# Mutating a minibinder against Clostridium flagellar assembly protein H

Target, flagellar assembly protein H: MGRVKLSEDNREFLLDMMKKLELDKKLKQEGIEEGIERGIEKGIEKGKEEGKEEGIRQLILRQYKKGLKVEYIADINDIDIEYVKKVVSRVE

Starting minibinder: SSVAELEDRFRRLRAEAAEIIARLLDEGEPPKADLRRFRREARRAFEEARRVLAEIKREHPGRDTARKESSLAVMRRLVEFLEELLQ

Predicted complex (target, then binder):
Amino acid sequence: MGRVKLSEDNREFLLDMMKKLELDKKLKQEGIEEGIERGIEKGIEKGKEEGKEEGIRQLILRQYKKGLKVEYIADINDIDIEYVKKVVSRVE
Amino acid sequence: SSVAELEDRFRRLRAEAAEIIARLLDEGEPPKADLRRFRREARRAFEEARRVLAEIKREHPGRDTARKESSLAVMRRLVEFLEELLQ
């Protein structure tokens, strides 16, 4: 029944608020990527500590299943991309 | 860790505020009943986000929270905006 028409000034105010929240969302996305990178680094450290190549393969597979690109996995982990490709191709 | 959980909770509350703004922009002429619901939701999200941020500051005082402070200020402005529309 009762409706409120938003003025042009109201709409501009809402757009400015959205822009500010989207900027913070973008920075949060970058923080998530950094957290993934740190988790990858910790996984590699643990694999080397244990001396088990199996840990490195499982890390690669976990990252791949989460949707990370093969190139990104290789770069972040400092692993030969051909090795990463070999590991994920065995899933098929 | 508990800080990762607190930051995730803050992110979700910020997303709730962003969704309210998006619905307002999409509707253009919302019913007053919708505005009252949005006001209630915005108030709850703001109050909870404020509490989450306070907890982060208390438990992790060295952590940079400037971006979250900025988001919280936007959430407060959204509440005030809705309150003015409904006066």
């Amino acid at each position: 029944m009762g409706r409120v028409k938003l003025s042009e000034d109201n709409r501009e105010f809402l757009l400015d608020m959205m822009k500010k929240l989207e900027l913070d969302k973008k920075l949060k996305q970058e923080g998530i990527e950094e957290g993934i990178e740190r988790g990858i680094e910790k996984g590699i450290e643990k694999g080397k500590e244990e001396g088990k190549e199996e840990g490195i393969r499982q890390l690669i597979l976990r990252q791949y299943k989460k949707g990370l690109k093969v190139e990104y996995i290789a770069d972040i982990n400092d692993i030969d991309i051909e090795y990463v490709k070999k590991v994920v191709s065995r899933v098929e | 860790s508990s800080v990762a959980e607190l930051e995730d909770r803050f992110r979700r509350l910020r997303a709730e505020a962003a969704e309210i703004i998006a619905r307002l922009l999409d509707e253009g002429e919302p019913p007053k009943a919708d505005l009252r619901r949005f006001r209630r939701e915005a108030r709850r999200a703001f109050e909870e986000a404020r509490r989450v941020l306070a907890e982060i500051k208390r438990e992790h005082p060295g952590r940079d929270t400037a971006r979250k402070e900025s988001s919280l200020a936007v959430m407060r402005r959204l509440v005030e905006f809705l309150e003015e529309l409904l006066q």

All structures and changes in binding were predicted by computation, and none was checked experimentally.

## 1. L25R/F81L/L85K

The binder's Leu25 lay against target Arg11, Leu14 and Leu15, its Phe81 against Asn10, Phe13 and Leu14, and its Leu85 against Leu6. The mutant ranked far worse than the starting design and could not be placed reliably. Two new charges facing largely nonpolar surfaces were a likely cause.

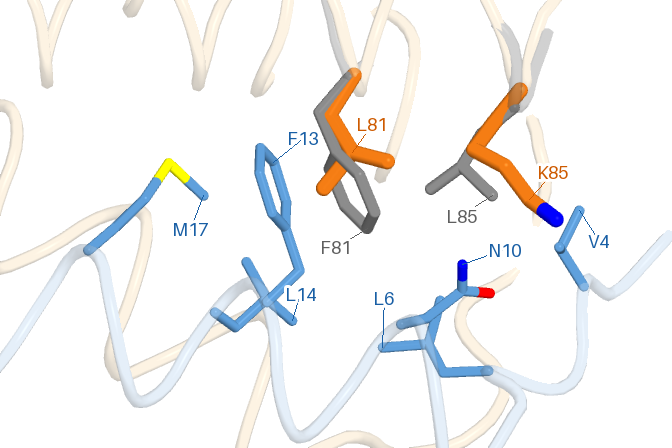
F81L/L85K overlaid on the earlier pose near target Leu6, Phe13 and Leu14, with old side chains gray, new ones orange and target residues blue. Throughout, dashed lines are the polar contacts of just the one model drawn; the text counts only contacts that most of the models share.

## 2. E7D/R14I/L78F

The binder's Glu7 formed a salt bridge with target Lys28, Arg14 touched Leu21 and Asp24, and Leu78 touched Met17. Predicted affinity was about unchanged, so the starting sequence remained the working design. The shorter Asp7 lost the bridge, Ile14 retained only Leu21, and Phe78 added target Leu14. Gains and losses may have canceled.

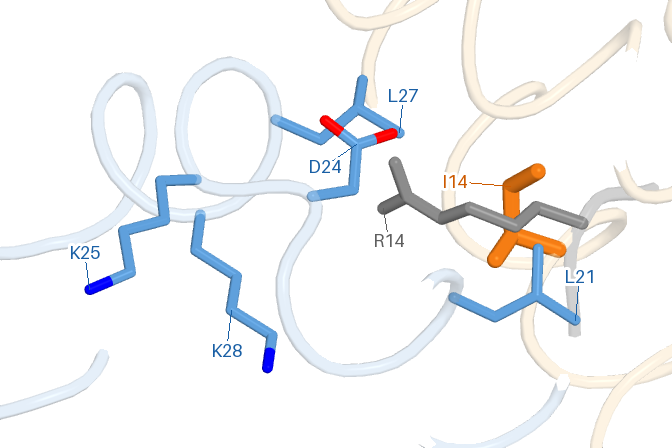
R14I beside target Leu21 and Asp24.

## 3. V74G/L85V

In the binder's third helix, Val74 met target Met17, Lys20 and Leu21, and Leu85 met Leu6. The mutant scored below the working design. Both smaller residues only grazed the target, and binder Ser71 lost its hydrogen bond to Asp24. Reduced packing probably contributed, as might glycine's tendency to loosen helices.

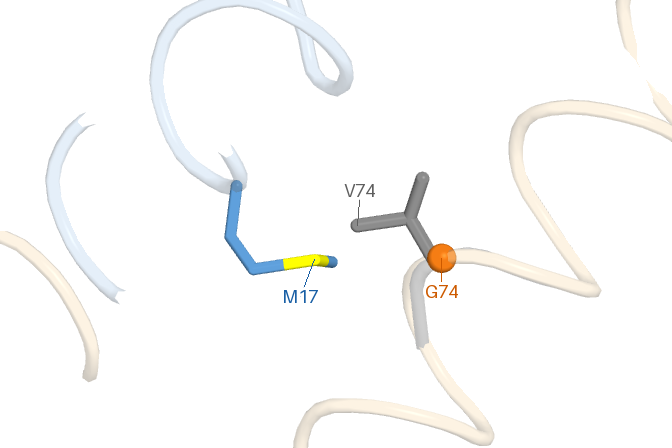
V74G near target Met17, with the old binder superimposed on the new pose.

## 4. R14Q/F81G

These mutations replaced the binder's Arg14, beside target Leu21 and Asp24, and the Phe81 ring, beside Asn10, Phe13 and Leu14. The pair was computed to be unfavorable. Gln14 hydrogen-bonded to the target's Leu21 backbone, but Gly81 held no lasting contact, suggesting that the new bond could not offset the missing ring.

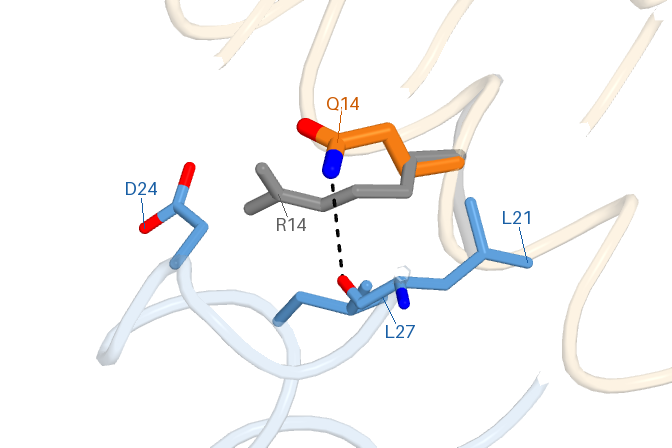
R14Q near target Leu21 and Asp24, with the old binder superimposed on the new pose.

## 5. R14W/F81Y

The same binder residues, facing target Leu21 and Phe13 respectively, became larger. This mutant ranked far worse, with no dependable binding arrangement. The bulk of tryptophan or the hydroxyl of tyrosine may have fitted poorly, but no contacts were available to tell which.

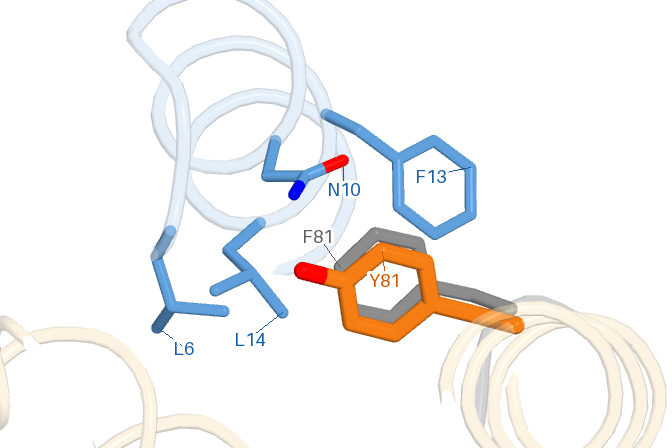
F81Y beside target Asn10, Phe13 and Leu14.

## 6. E7D/L78I

The binder's Glu7, paired with target Lys28, was shortened, and Leu78, against Met17, became its isomer. The mutant scored level with the working design. Ile78 preserved the Met17 contact while Asp7 again lost the salt bridge, which therefore seemed dispensable.

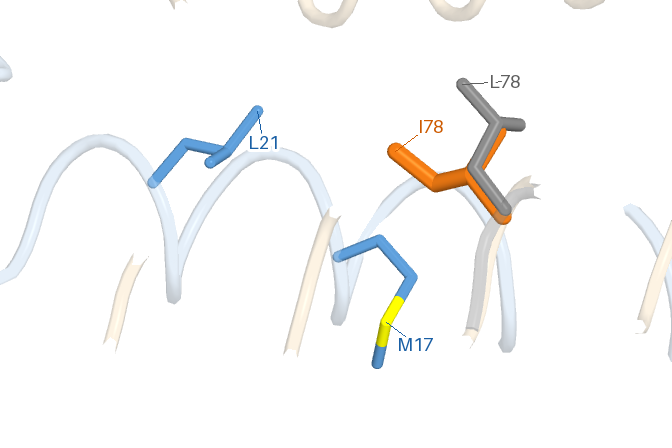
L78I near target Met17 and Leu21, with the old binder superimposed on the new pose.

## 7. G28F/E29L

In the binder's first loop, Gly28 shared a backbone hydrogen bond with target Leu6, while Glu29 bonded to Arg3 through its backbone and rested on Lys5. Predicted affinity was lower. Leu29 kept the Arg3 bond, but Phe28 lost the Leu6 bond and merely brushed the target. The loop may have needed glycine's conformational freedom.

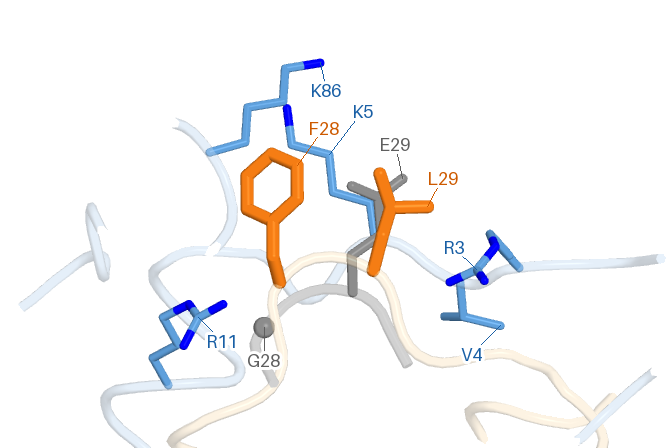
G28F/E29L near target Arg3, Val4 and Lys5, with the old binder superimposed on the new pose.

## 8. R11H/K32E/V74G

The binder's Arg11 sat near the like-charged target Lys28, Lys32 touched Gly2 and Val4, and Val74 covered Met17, Lys20 and Leu21. The combination ranked worse. His11 removed the charge pairing, and Glu32 kept a backbone bond to Gly2, but packing fell away at positions 32 and 74. Those losses plausibly outweighed any electrostatic relief.

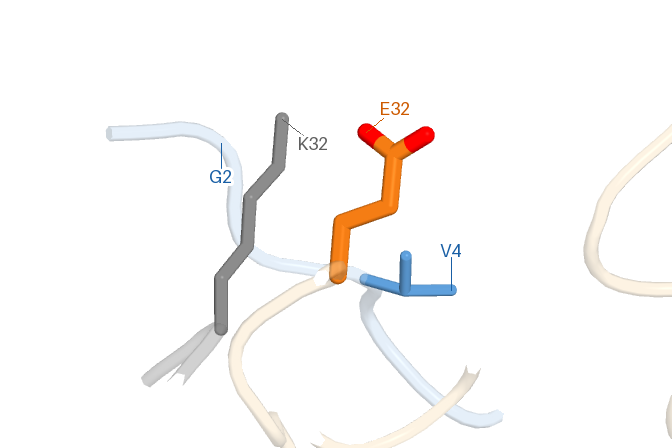
K32E beside target Gly2 and Val4.

## 9. E29P/F81L

The binder's Glu29 had a backbone hydrogen bond to target Arg3, and Phe81 adjoined Asn10, Phe13 and Leu14. The mutant scored below the working design, and its position on the target was uncertain. Proline's restricted backbone could have distorted the loop, or the smaller leucine could have left a gap.

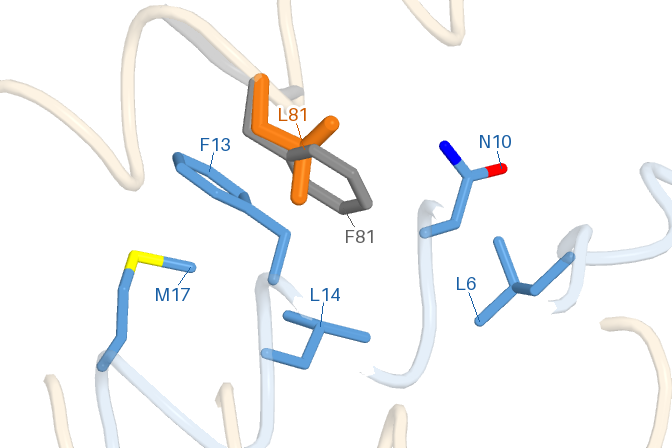
F81L overlaid on the earlier pose near target Asn10, Phe13 and Leu14.

## 10. A17S/F81E

The binder's Ala17 only skimmed target Leu21, whereas Phe81 sat against Phe13 and Leu14. These mutations were computed to be unfavorable and gave no trustworthy complex. A carboxylate in nonpolar surroundings was the likelier problem.

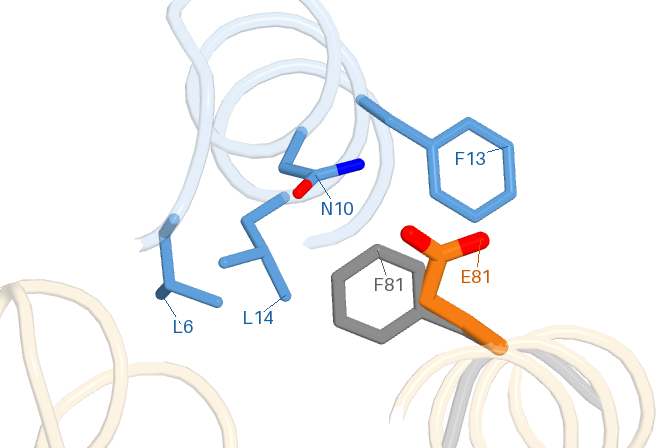
F81E overlaid on the earlier pose near target Phe13 and Leu14.

## 11. R11Q/E29K/L78R

The binder's Arg11 lay near target Lys28, Glu29 beside Arg3 and Lys5, and Leu78 on Met17. Predicted affinity was far lower, and the binding mode was unresolved. Lys29 would have brought positive charge to a basic stretch, and Arg78 to a hydrophobic one, so either could have been responsible.

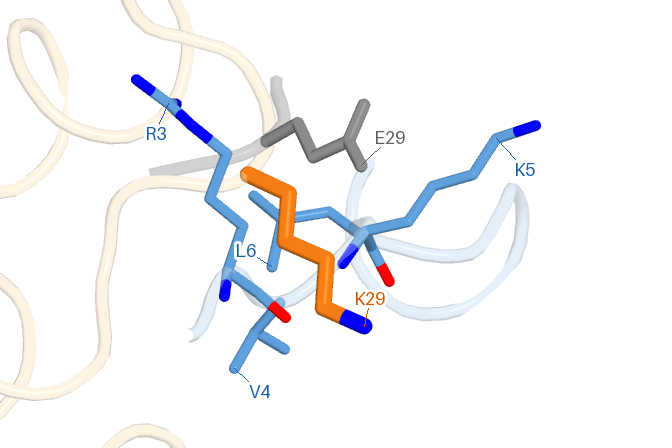
E29K overlaid on the earlier pose near target Arg3 and Lys5.

## 12. E7Q/I21Y

The binder's Glu7 paired with target Lys28, and Ile21 nestled among Leu14, Met17 and Met18. The mutant ranked about the same. Gln7 gave up the salt bridge, and Tyr21 extended to target Leu21, while binder Leu78 lost Met17. The ring apparently redistributed packing without a net benefit.

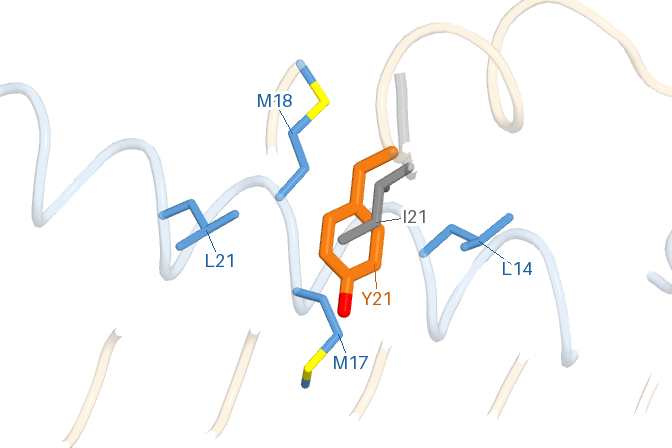
I21Y among target Leu14, Met17, Met18 and Leu21.

## 13. A18M/K32I/E84R

The binder's Ala18 touched the target's Met18, Lys32 touched Gly2 and Val4, and Glu84 had no persistent partner. This mutant ranked better and became the working design.

The binder's new Met18 reached target Met18, Leu21 and Glu22. Ile32 retained the backbone bond to Gly2, and Arg84 just grazed Phe13. Target Asp24 lost binder Arg14 but gained a salt bridge from Arg67 and a hydrogen bond from Ser70. Methionine's wider coverage of the helix was a plausible benefit, although no mutation was tested alone.

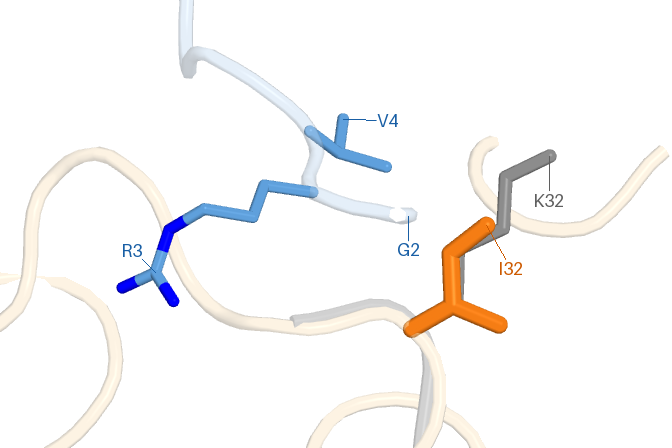
K32I near target Gly2, Arg3 and Val4, with the old binder superimposed on the new pose.

## 14. R67L/K68N

In the binder's third helix, Arg67 formed a salt bridge with target Asp24 and leaned on Leu27, while Lys68 made no stable contact. Predicted affinity was higher, and both mutations joined the working design. Leu67 gave up the bridge but lay against Leu27 and Lys28, and Asn68 hydrogen-bonded to Lys28. Replacing two positive charges with neutral partners probably suited this target lysine.

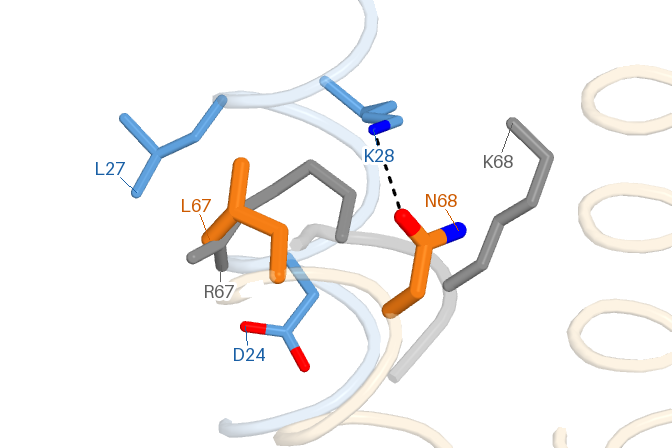
R67L/K68N beside target Asp24, Leu27 and Lys28.

## 15. R14Y/L24M

The binder's Arg14 now rested on target Leu21 and Lys25, and Leu24 on Leu14. The mutant scored far below the working design. Tyr14 lost Leu21, Met24 kept Leu14, and binder Leu85 lost Leu6. These modest changes did not explain so large a drop.

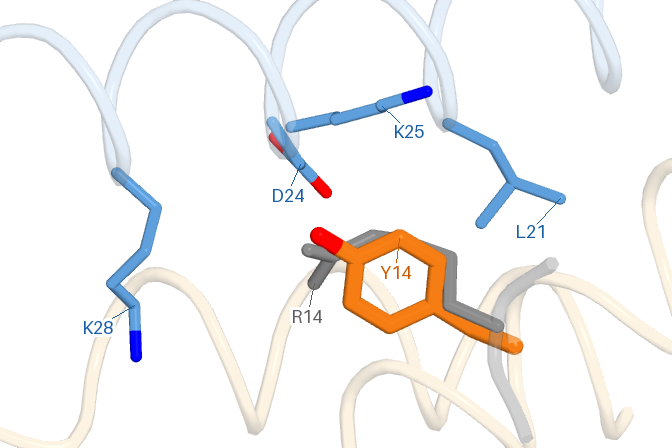
R14Y near target Leu21 and Lys25.

## 16. F81L/L85A

Near the binder's C-terminus, Phe81 contacted target Asn10, Phe13 and Leu14, and Leu85 contacted Val4 and Leu6. Shrinking both was computed to be unfavorable. Leu81 exchanged Phe13 for Met17, and Ala85 scarcely reached Val4. New contacts from binder Leu24 and Ile32 apparently could not replace the lost hydrophobic bulk.

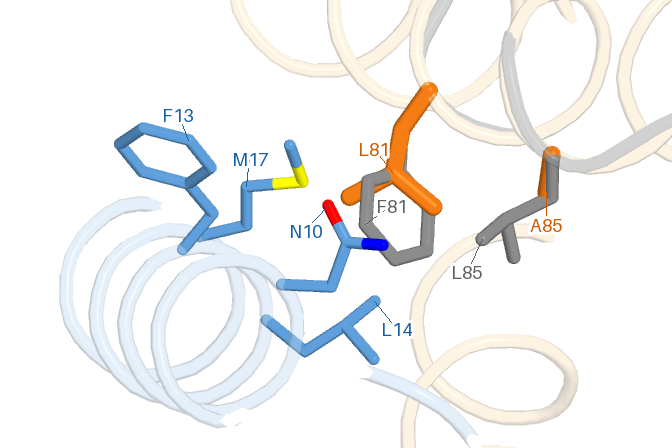
F81L/L85A near target Phe13, Leu14 and Met17, with the old binder superimposed on the new pose.

## 17. R14E/N68L

The binder's Arg14 touched target Leu21 and Lys25, and Asn68 hydrogen-bonded to Lys28. The mutant ranked worse. Glu14 formed a salt bridge with Lys28, but Glu7 lost its own, and Leu68 offered only nonpolar contact. The target lysine seemed to have swapped partners rather than gained any.

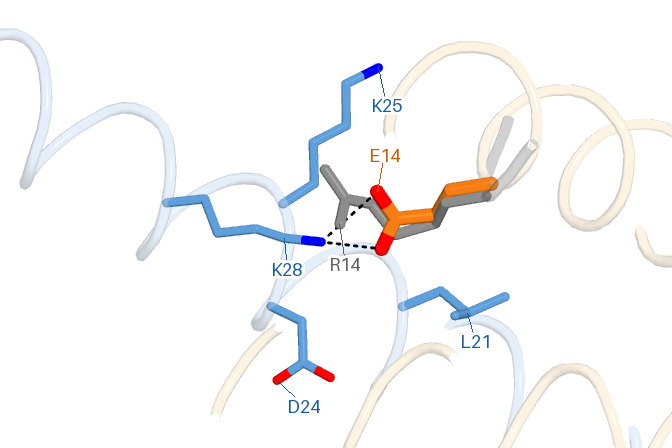
R14E near target Leu21, Lys25 and Lys28.

## 18. L25R/L67K

The binder's Leu25 lay on target Arg11, Leu14 and Leu15, and Leu67 on Leu27 and Lys28. Predicted affinity was far lower, with no credible placement on the target. Each mutation put a positive charge where leucine had faced both hydrophobic and basic residues, likely costing packing and adding repulsion.

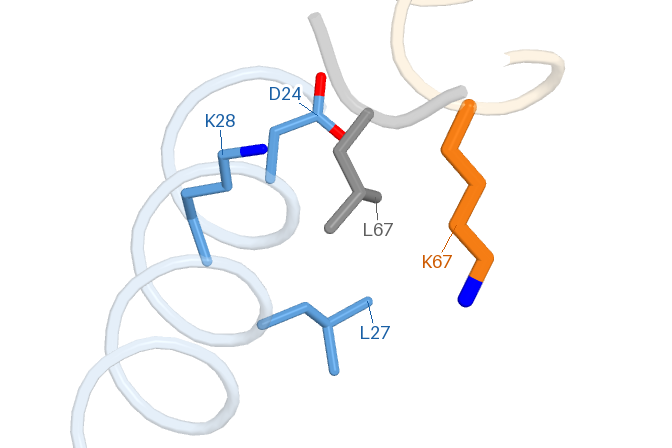
L67K overlaid on the earlier pose near target Leu27 and Lys28.

## 19. A22Q/I32P/L78F

The binder's Ala22 skimmed target Met18, Ile32 shared a backbone hydrogen bond with Gly2, and Leu78 touched Met17. The mutant scored below the working design. Gln22 added little and Phe78 again reached target Leu14, but the Gly2 bond vanished, as did the Asn68 bond to Lys28. Since mutant 2 had tolerated Phe78, proline, which lacks a backbone NH, was the main suspect.

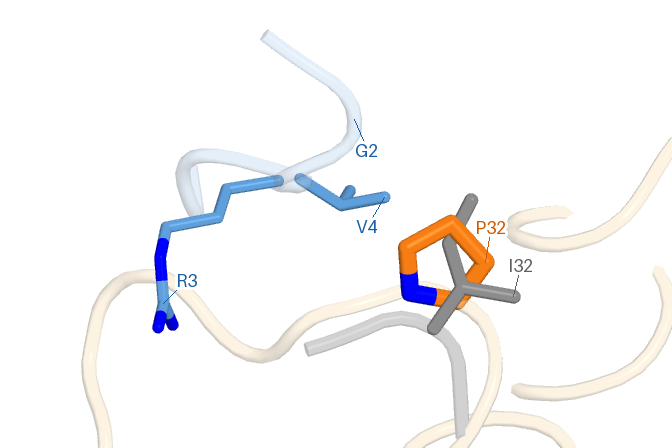
I32P beside target Gly2, Arg3 and Val4.

## What the predictions favored

The best design was mutant 14, carrying A18M/K32I/R67L/K68N/E84R. It ranked far better than the starting design, and its interface was modelled with confidence.

Final minibinder: SSVAELEDRFRRLRAEAMEIIARLLDEGEPPIADLRRFRREARRAFEEARRVLAEIKREHPGRDTALNESSLAVMRRLVEFLERLLQ

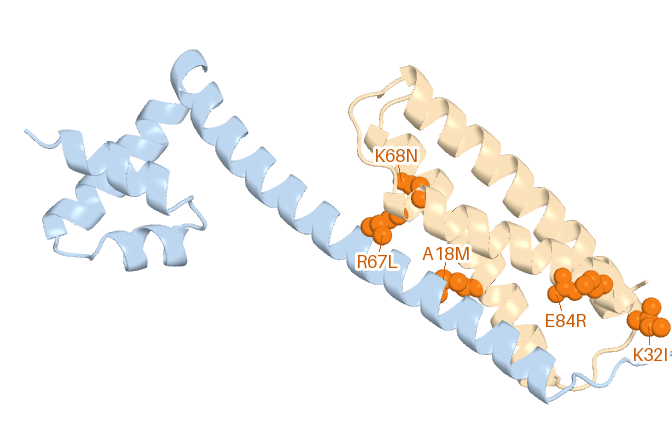
The final complex, with the target pale blue, the binder pale orange and side chains that differ from the start as orange spheres.

Because mutations always came in groups, preferences at single positions remained inferences. The predictions favored hydrophobic coverage of the target's Leu14, Leu15, Met17, Met18 and Leu21, supplied by binder Met18, Ile21, Leu24, Leu25, Val74 and Leu78. They also favored Phe81 against target Phe13 and Leu85 against Val4 and Leu6, since every mutant altering either ranked worse. Positions 21 and 78 could accept aromatic rings, and Glu7 appeared replaceable.

The target's N-terminal stretch was best served by backbone hydrogen bonds from binder residues 28, 29, 30 and 32, with glycine retained at 28. Around target Asp24, Leu27 and Lys28, the favored partners were neutral: Leu67 for packing, and Asn68, Ser70 and Ser71 for hydrogen bonds.

The predictions argued against charges at binder positions 25, 78, 81 and 85, smaller side chains at 74, 81 and 85, aromatic rings at 14 and 28, and proline at 29 or 32.